Designing a minibinder against an ACT domain-containing protein

A phenylalanine on a beta strand is the landmark of this binding site, with a second phenylalanine nearby and polar and charged side chains around them. The target is an ACT domain-containing protein from Atribacterota, possibly just one domain of it, and the binder is a helical miniprotein of 84 residues. Every structure and outcome here is computed rather than measured.

Target sequence: MKQISVFLENKPGSLHAVLTKLKEWNINLRALSLADTADFGVLRFIVEKPEQLVEQLRKENFTATLTEILVVGVDDRPGGLSQIVEVLTLNSISIEYLYAFVSPEGQKAYVVMRVEDVQRASNILREAQASLLDDINI

Starting binder: SRKAEARRYYEATGGKSELARALYQFLSGRISAEEFKRRLDALADEEPNPSNATALRMIKRDFSDDEDAIESAALLVLRVAARR

The predicted pose of the binder on its target:
């Protein structure tokens, strides 16, 4: 599945400029994460039509790309996430980062995971009967 | 141009910025995009500013499959470094 990643200078107005465009274009974010240093940041988010949006962002001179990620359904109880992470760890798959989101109605919890080999990780998780989301519209 | 900008930052450091040198070599066709991506970890390890070092690792993590985005992100690191 595809995430949008935007590289930003960490200064007043940088994040606001991106979010203003998303508002103007009436974009529904399904998930959002900001990773930052003192001077820079990567805004990460999930949307329905990421290929169209990344092209719009580039036309506005944002440094934006599509990043391949996993979206995994997590049981709404203690230990749900740790079971998924354990499966990946036992198969020598390093998680570079993760962040969570809930469905618009709050009925399901999902975790976005960045791994180096998305296809291999996807196959391993499916064999372990993990719930994978292939399209945000599902 | 991005090539001209990378050269300008390299010269402004008296030839001391390895990131500016590597980016210029990439943009001028002297090294491949694959070689530039392989160097990102080493460039981060050699980078004296911790914020810049972490940014280079972020660039590799999220942007390595998009050459245009890597160029744009690496230039932003150089621009911010030049202001300091």
């Amino acid at each position: 599945m595809k995430q949008i990643s935007v590289f930003l200078e960490n200064k007043p107005g940088s994040l606001h400029a991106v979010l203003t465009k998303l508002k103007e274009w009436n974009i529904n974010l399904r998930a959002l994460s900001l990773a930052d240093t003192a001077d820079f940041g990567v805004l990460r988010f999930i949307v329905e039509k990421p290929e169209q949006l990344v092209e719009q962002l580039r036309k506005e001179n944002f440094t934006a790309t599509l990043t391949e990620i996993l979206v995994v359904g997590v049981d709404d109880r203690p230990g749900g996430l740790s079971q998924i992470v354990e499966v990946l760890t036992l198969n020598s798959i390093s998680i570079e980062y993760l962040y969570a989101f809930v469905s618009p109605e709050g009925q399901k919890a999902y975790v976005v995971m960045r791994v180096e080999d998305v296809q291999r990780a996807s196959n391993i998780l499916r064999e372990a009967q993990a719930s994978l989301l292939d399209d945000i519209n599902i | 141009s991005r090539k001209a900008e990378a050269r300008r930052y390299y010269e402004a450091t008296g030839g001391k910025s390895e990131l500016a040198r590597a980016l210029y070599q990439f943009l001028s066709g002297r090294i491949s995009a694959e070689e530039f991506k392989r160097r990102l970890d080493a460039l981060a390890d050699e980078e004296p500013n911790p914020s810049n070092a972490t940014a280079l690792r972020m660039i590799k993590r999220d942007f390595s499959d998009d050459e245009d985005a890597i160029e744009s992100a690496a230039l932003l690191v150089l621009r911010v470094a030049a202001r300091r």

The binder lays helices 4 and 5 across the two phenylalanines, target F7 and F40. Each candidate is made from the incumbent, the best design so far, and compared with it. Changes always refer to the binder, and the residues they touch belong to the target.

1. What does F63Y do in helix 4, where the phenylalanine rests against target S5, V6, F7, V42, T63 and T65? Result: The change is predicted to impair binding. Tyrosine hydrogen-bonds to the target backbone but leaves V42, and binder S72 loses its bond to target T63. The hydroxyl may shift a ring that already fits.

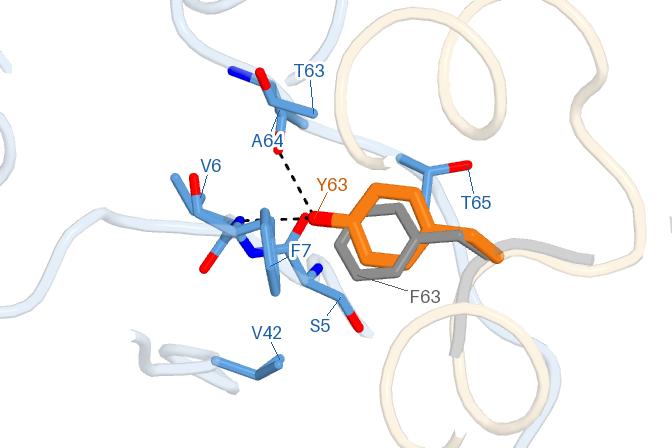
F63Y beside target S5, F7, T63 and T65, with the old side chain gray, the new one orange and target residues blue. The close-ups each come from a single predicted structure, whose polar contacts are dashed; the discussion ignores those that don't recur across predictions.

2. How does S51T+A73M+R84H fare, given that S51 hydrogen-bonds to target T37 and D39, A73 touches F7, and R84 forms a salt bridge with D39? Result: This candidate ranks far worse. T51 lacks the hydrogen bonds, H84 only grazes D39, and although M73 meets F7, binder A55 and I59 no longer do. Lost polar contacts and crowding could both contribute.

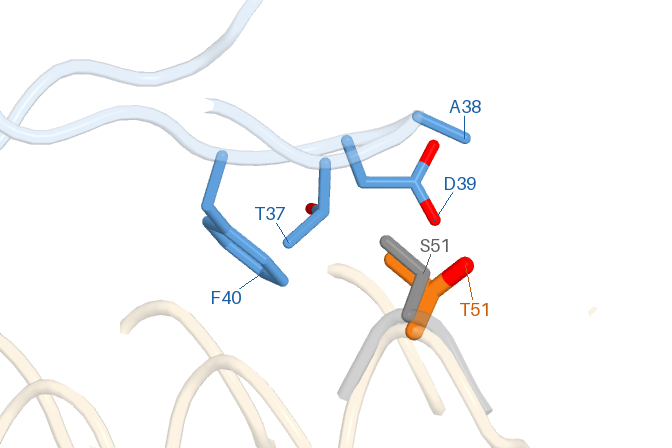
S51T near target T37, A38, D39 and F40.

3. What follows from L76I in helix 5, where leucine lies against target F7, L8 and E9? Result: The change is predicted to be advantageous and is carried forward in a new incumbent. Isoleucine touches both F7 and F40, so its branching probably suits the aromatic pair, even though binder M58 loses contact with target T37, and binder R61 with target E96.

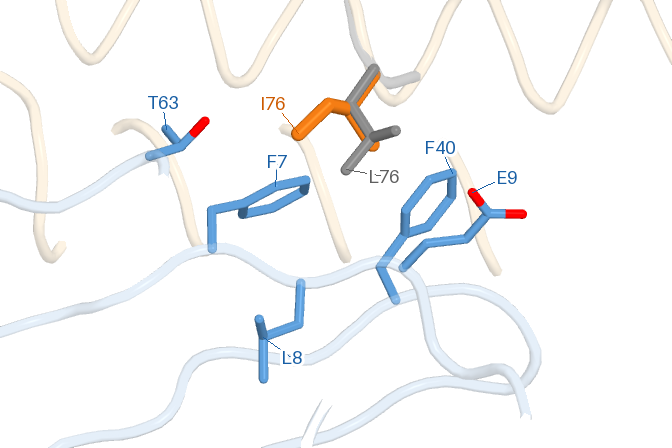
L76I among target F7, L8, E9 and F40.

4. Binder S51 bonds to target T37 and D39, M58 touches A35 and V42, and S72 hydrogen-bonds to T63; what happens with S51K+M58F+S72L? Result: A much weaker binder is expected. F58 adds contact with target D36 and T37, but neither K51 nor L72 keeps the serine hydrogen bonds. Those losses may outweigh anything the ring offers.

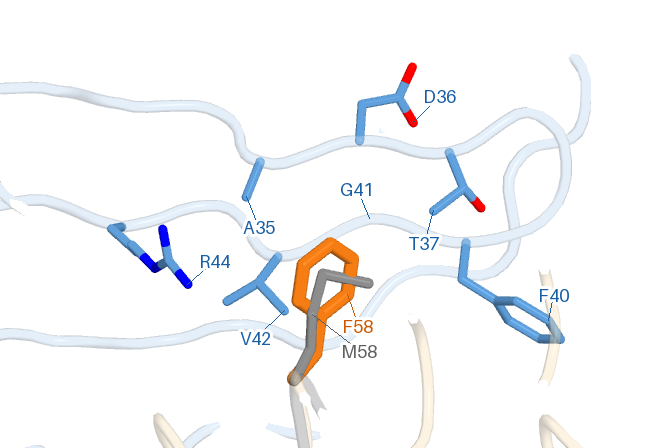
M58F beside target A35, D36, T37 and V42.

5. What about S51K+D62E+S72H, which replaces the same serines and an aspartate that hydrogen-bonds to target Q3, S5 and Y97 and pairs with R44? Result: It ranks worse than the incumbent. E62 keeps S5, Y97 and the salt bridge but loses Q3 and a backbone bond to target T67. H72 still bonds to T63, while K51 only touches A38. A thinner hydrogen-bond network is a plausible cause.

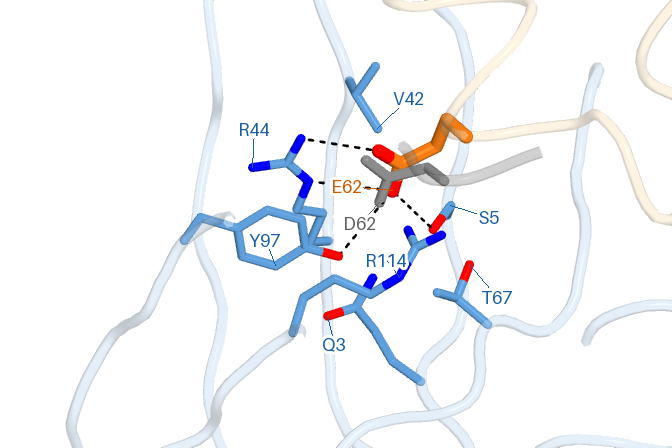
D62E with target Q3, S5, R44, T67 and Y97.

6. How does F63L+I76V+R83A compare, when F63 sits against the strands around target F7, I76 touches F7 and F40, and R83 pairs with E9? Result: The combination is predicted to be very damaging. L63 leaves its site and makes only a backbone bond to target R114, A83 has no lasting partner, and V76 keeps both phenylalanines. Losing the ring and the salt bridge probably matters, though their effects cannot be separated.

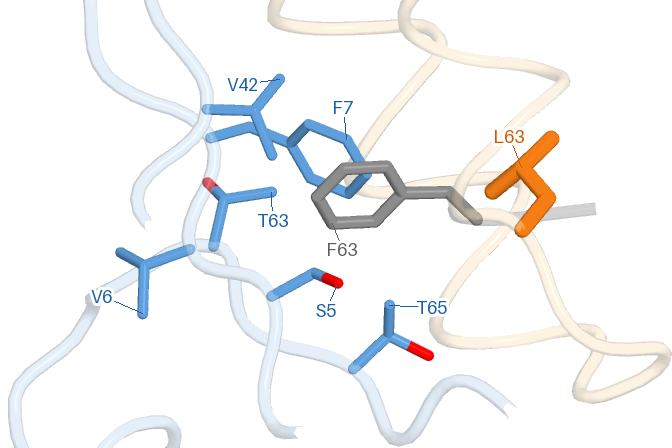
F63L against target S5, F7, V42 and T65.

7. What is the effect of S72F alone, at a helix 5 serine that hydrogen-bonds to target T63? Result: It is predicted to impair binding severely. Phenylalanine touches T63 but cannot make the bond, and other contacts are unchanged. This suggests that the threonine is better matched by a polar partner than by hydrophobic bulk.

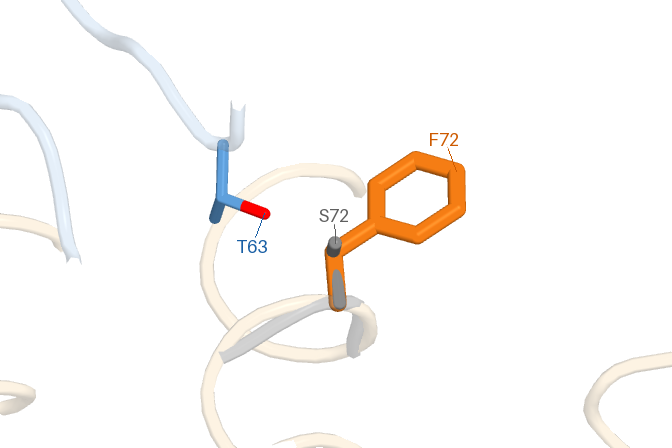
S72F next to target T63.

8. What comes of S64P, in the loop after helix 4, where serine only brushes target R114? Result: The candidate ranks far worse. Proline brushes R114 too, and binder R61 regains target E96, so the contacts do not explain the drop. Proline's restricted backbone may strain the loop.

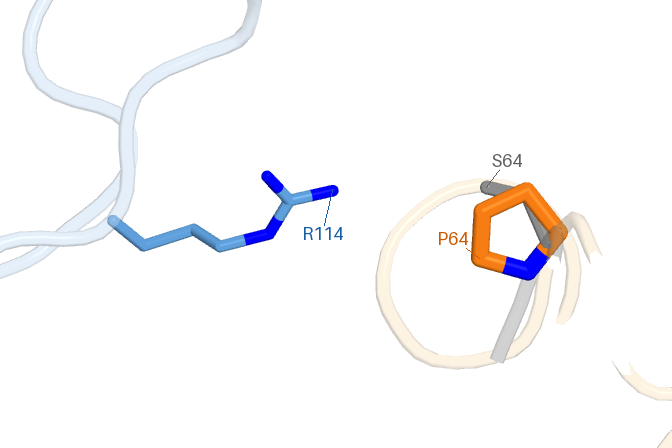
S64P near target R114.

9. Where does E5Q+M58W+R61A lead, given that binder E5 has no lasting contact, M58 touches target A35 and V42, and R61 makes a backbone bond to R114? Result: It is expected to be a stronger binder and becomes the incumbent, with all three changes kept. W58 spreads over target A35, D36, T37, F40, G41 and V42. A61 retains the backbone bond, Q5 stays uninvolved, and binder R79 gains a salt bridge with target E9. The broad tryptophan ring is a likely contributor, but no candidate isolates it.

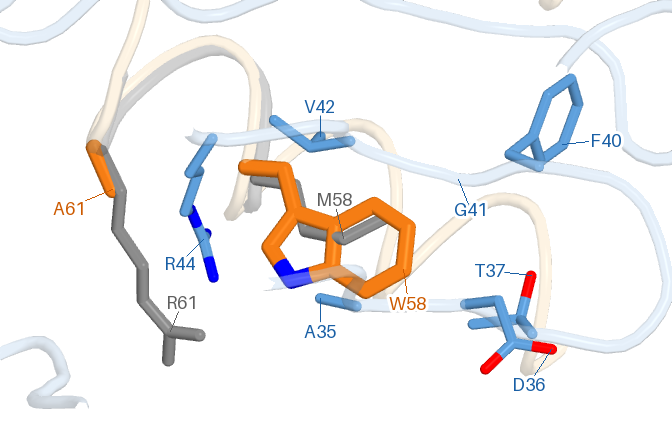
M58W+R61A with target A35, D36, T37, F40, G41 and V42.

10. What does D62S do to the helix 4 position that links target Q3, S5, R44 and Y97? Result: The change is predicted to be highly damaging. Only the backbone bond to target T67 survives there. Serine is uncharged and presumably too short to serve this polar cluster.

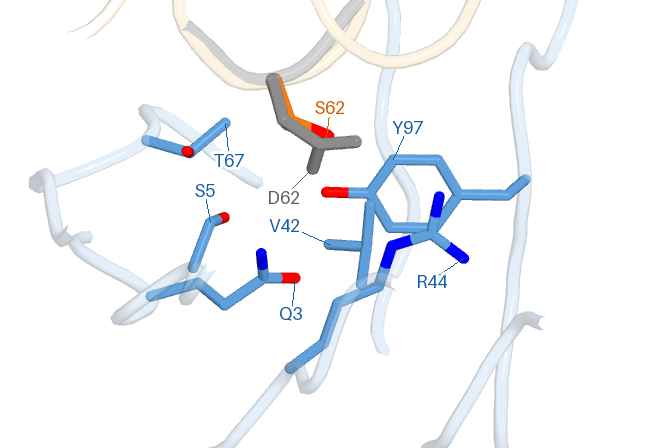
D62S among target Q3, S5, R44, T67 and Y97.

11. Binder A61 has a backbone bond to target R114, A73 touches F7, and R79 pairs with E9; how does A61L+A73V+R79D fare? Result: The changes are predicted to be tolerated, ranking about level with the incumbent, which stays. L61 adds target E96 and V73 keeps F7, while D79 loses E9 and binder I59 and V77 slip off F7. Gains and losses may cancel, or these contacts may count for little.

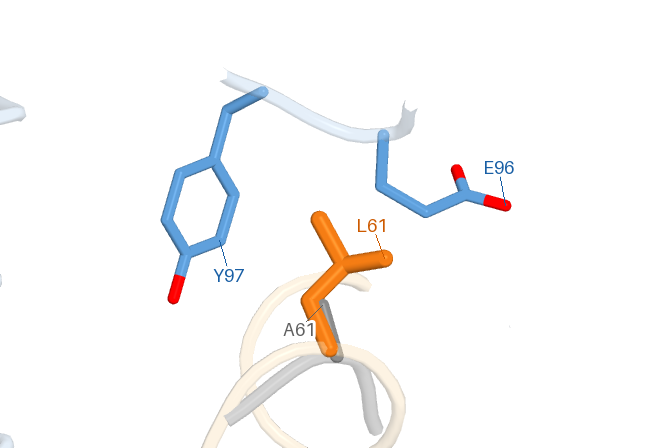
A61L beside target E96 and Y97.

12. What happens with F63L+S72D+V80K, where F63 covers target S5, V6, F7, V42 and T65, S72 bonds to T63, and V80 touches E9, D39 and F40? Result: Binding is predicted to be greatly impaired. L63 reaches only F7 and T65, and D72 makes no hydrogen bond to T63. A new salt bridge from K80 to D39 apparently cannot compensate.

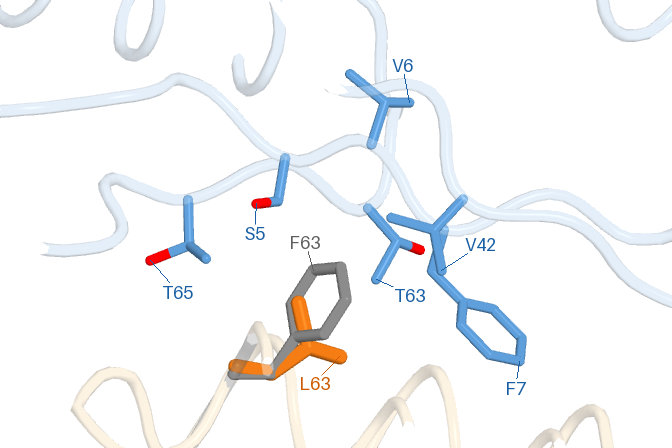
F63L with target S5, V6, F7, V42 and T65.

13. How does the site take S51Y+A55Y+V80W, when S51 bonds to target T37 and D39, A55 touches F7 and F40, and V80 meets E9, D39 and F40? Result: The candidate ranks far worse. Y55 takes over the bonds to T37 and D39, Y51 touches T37, and W80 bonds to D39. However, binder T54, I59 and R83 lose target T37, F7 and E9 respectively, suggesting that the large rings displace the helices.

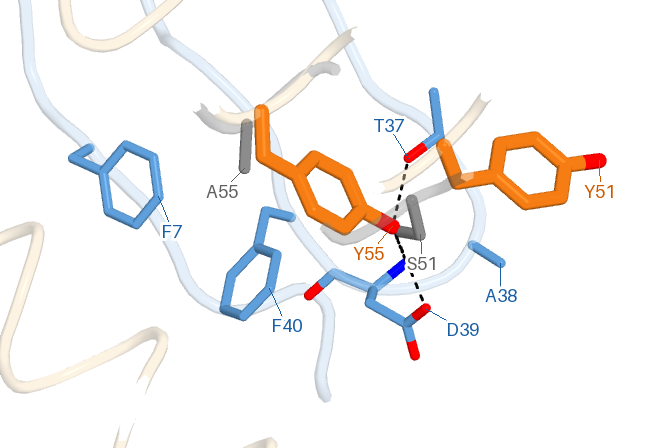
S51Y+A55Y near target F7, T37, D39 and F40.

14. What does D62M bring in place of the aspartate's bonds to target Q3, S5, R44 and Y97? Result: This is expected to be a far weaker binder. Methionine touches only target V42, and neighboring binder A61 and F63 also lose contacts. A nonpolar side chain probably leaves the polar cluster unsatisfied.

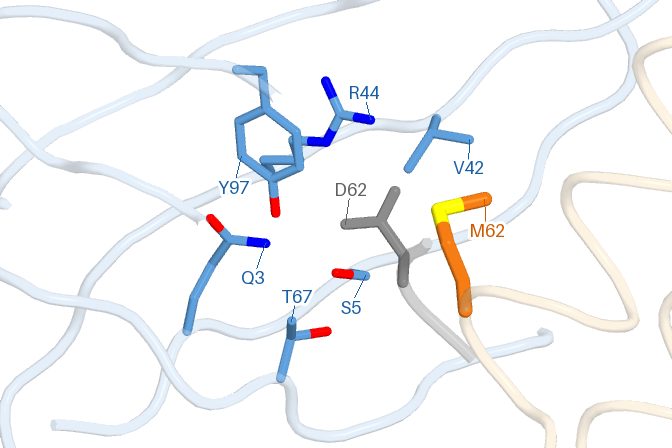
D62M beside target Q3, S5, V42, R44 and Y97.

15. Binder S51 bonds to target T37 and D39, A55 touches both phenylalanines, and A69 skims T63, A64 and T65; what of S51A+A55F+A69S? Result: Together they are predicted to be strongly damaging. S69 gains a bond to the backbone of target A64, but A51 loses its hydrogen bonds and F55 touches only F40. The missing hydroxyl and extra bulk at binder position 55 are both plausible causes.

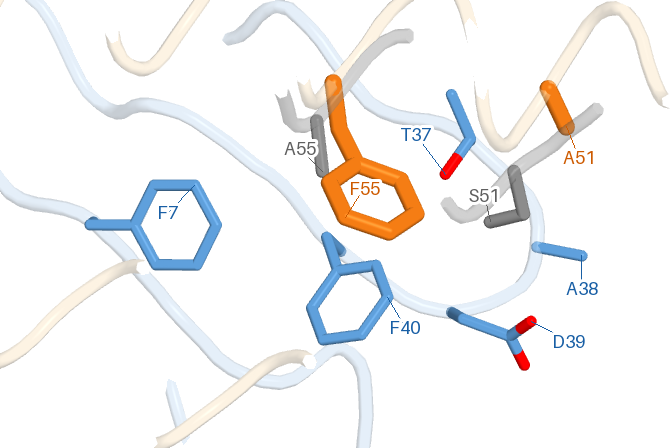
S51A+A55F with target F7, T37, D39 and F40.

16. What follows from I59P, at a helix 4 isoleucine that leans on target F7? Result: It ranks far worse. The binder cannot be placed reliably, so its contacts are unknown. Proline lacks the backbone hydrogen that a helix uses for bonding and may distort helix 4.

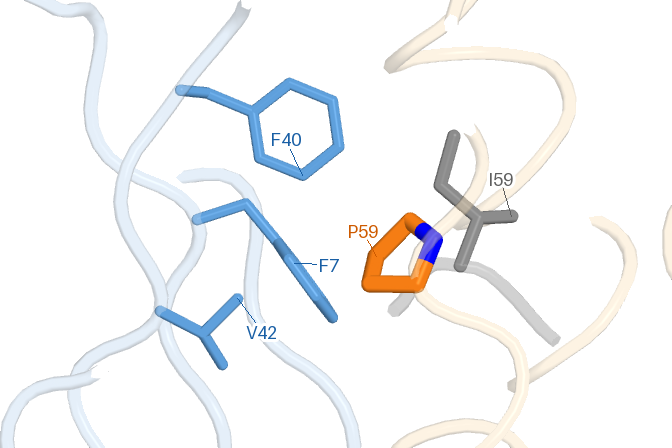
I59P with target F7, F40 and V42.

17. How does I59R compare at that same contact with target F7? Result: A much weaker binder is predicted. Arginine finds no lasting partner, and binder S51 loses its hydrogen bonds, although binder K60 gains a salt bridge with target E96. A charge beside the aromatic patch probably shifts the interface.

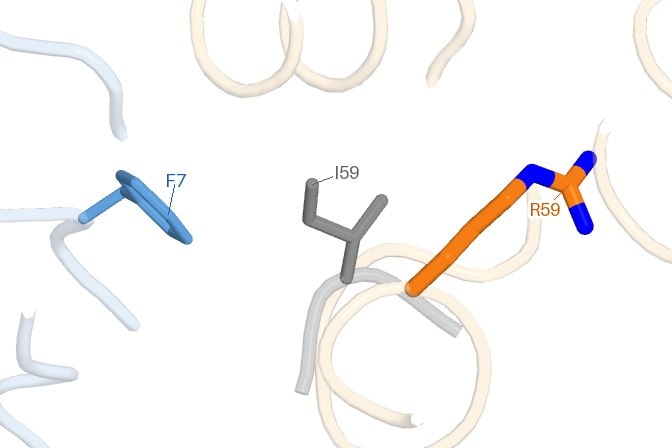
I59R next to target F7.

18. What is the effect of I59L+D62Y+I76V, where both isoleucines touch target F7, I76 also meets F40, and D62 engages Q3, S5, R44 and Y97? Result: The set is predicted to impair binding sharply. L59 and V76 keep their aromatic partners, but Y62 merely rests against Y97. Loss of the aspartate's bonds is the likeliest reason, in line with the single changes at that position.

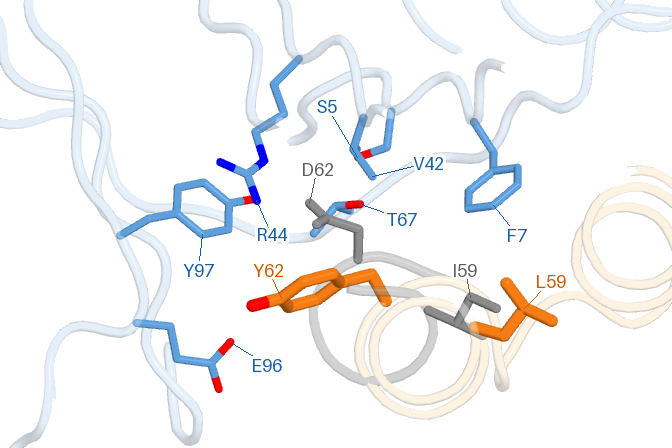
I59L+D62Y among target S5, F7, R44 and Y97.

The best design is candidate 9, which carries E5Q+M58W+R61A+L76I. It ranks far better than the start, and its interface is predicted with confidence.

Final binder: SRKAQARRYYEATGGKSELARALYQFLSGRISAEEFKRRLDALADEEPNPSNATALRWIKADFSDDEDAIESAALIVLRVAARR

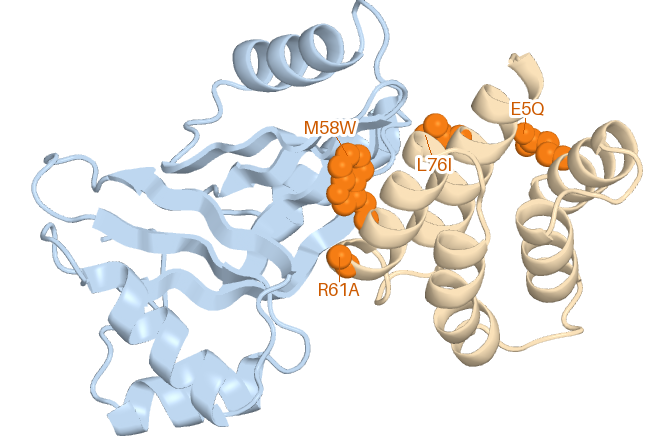
The final complex, with the target pale blue, the binder pale orange and side chains that differ from the start as orange spheres.

What does this target want from a binder? The predictions favor a close hydrophobic fit around target F7, F40 and V42, supplied by binder A55, W58, I59, F63, A73, I76, V77 and V80. Single changes support isoleucine over leucine at 76, phenylalanine over tyrosine at 63, and isoleucine over arginine or proline at 59. Tryptophan at 58 is favored only as part of a group.

Around that patch, the predictions favor short polar side chains: aspartate at binder 62 for target Q3, S5, R44 and Y97, serine at 72 for target T63, and probably serine at 51 for target T37 and D39, though it is never changed alone. Salt bridges line the rim, from binder D66 to target R58, binder R79 and R83 to target E9, and binder R84 to target D39, but their individual worth is untested and R79 appears replaceable. The predictions disfavor proline at binder 59 or 64, an uncharged residue at 62 and phenylalanine at 72, as well as the combinations that put leucine at 63 or a large ring at 55.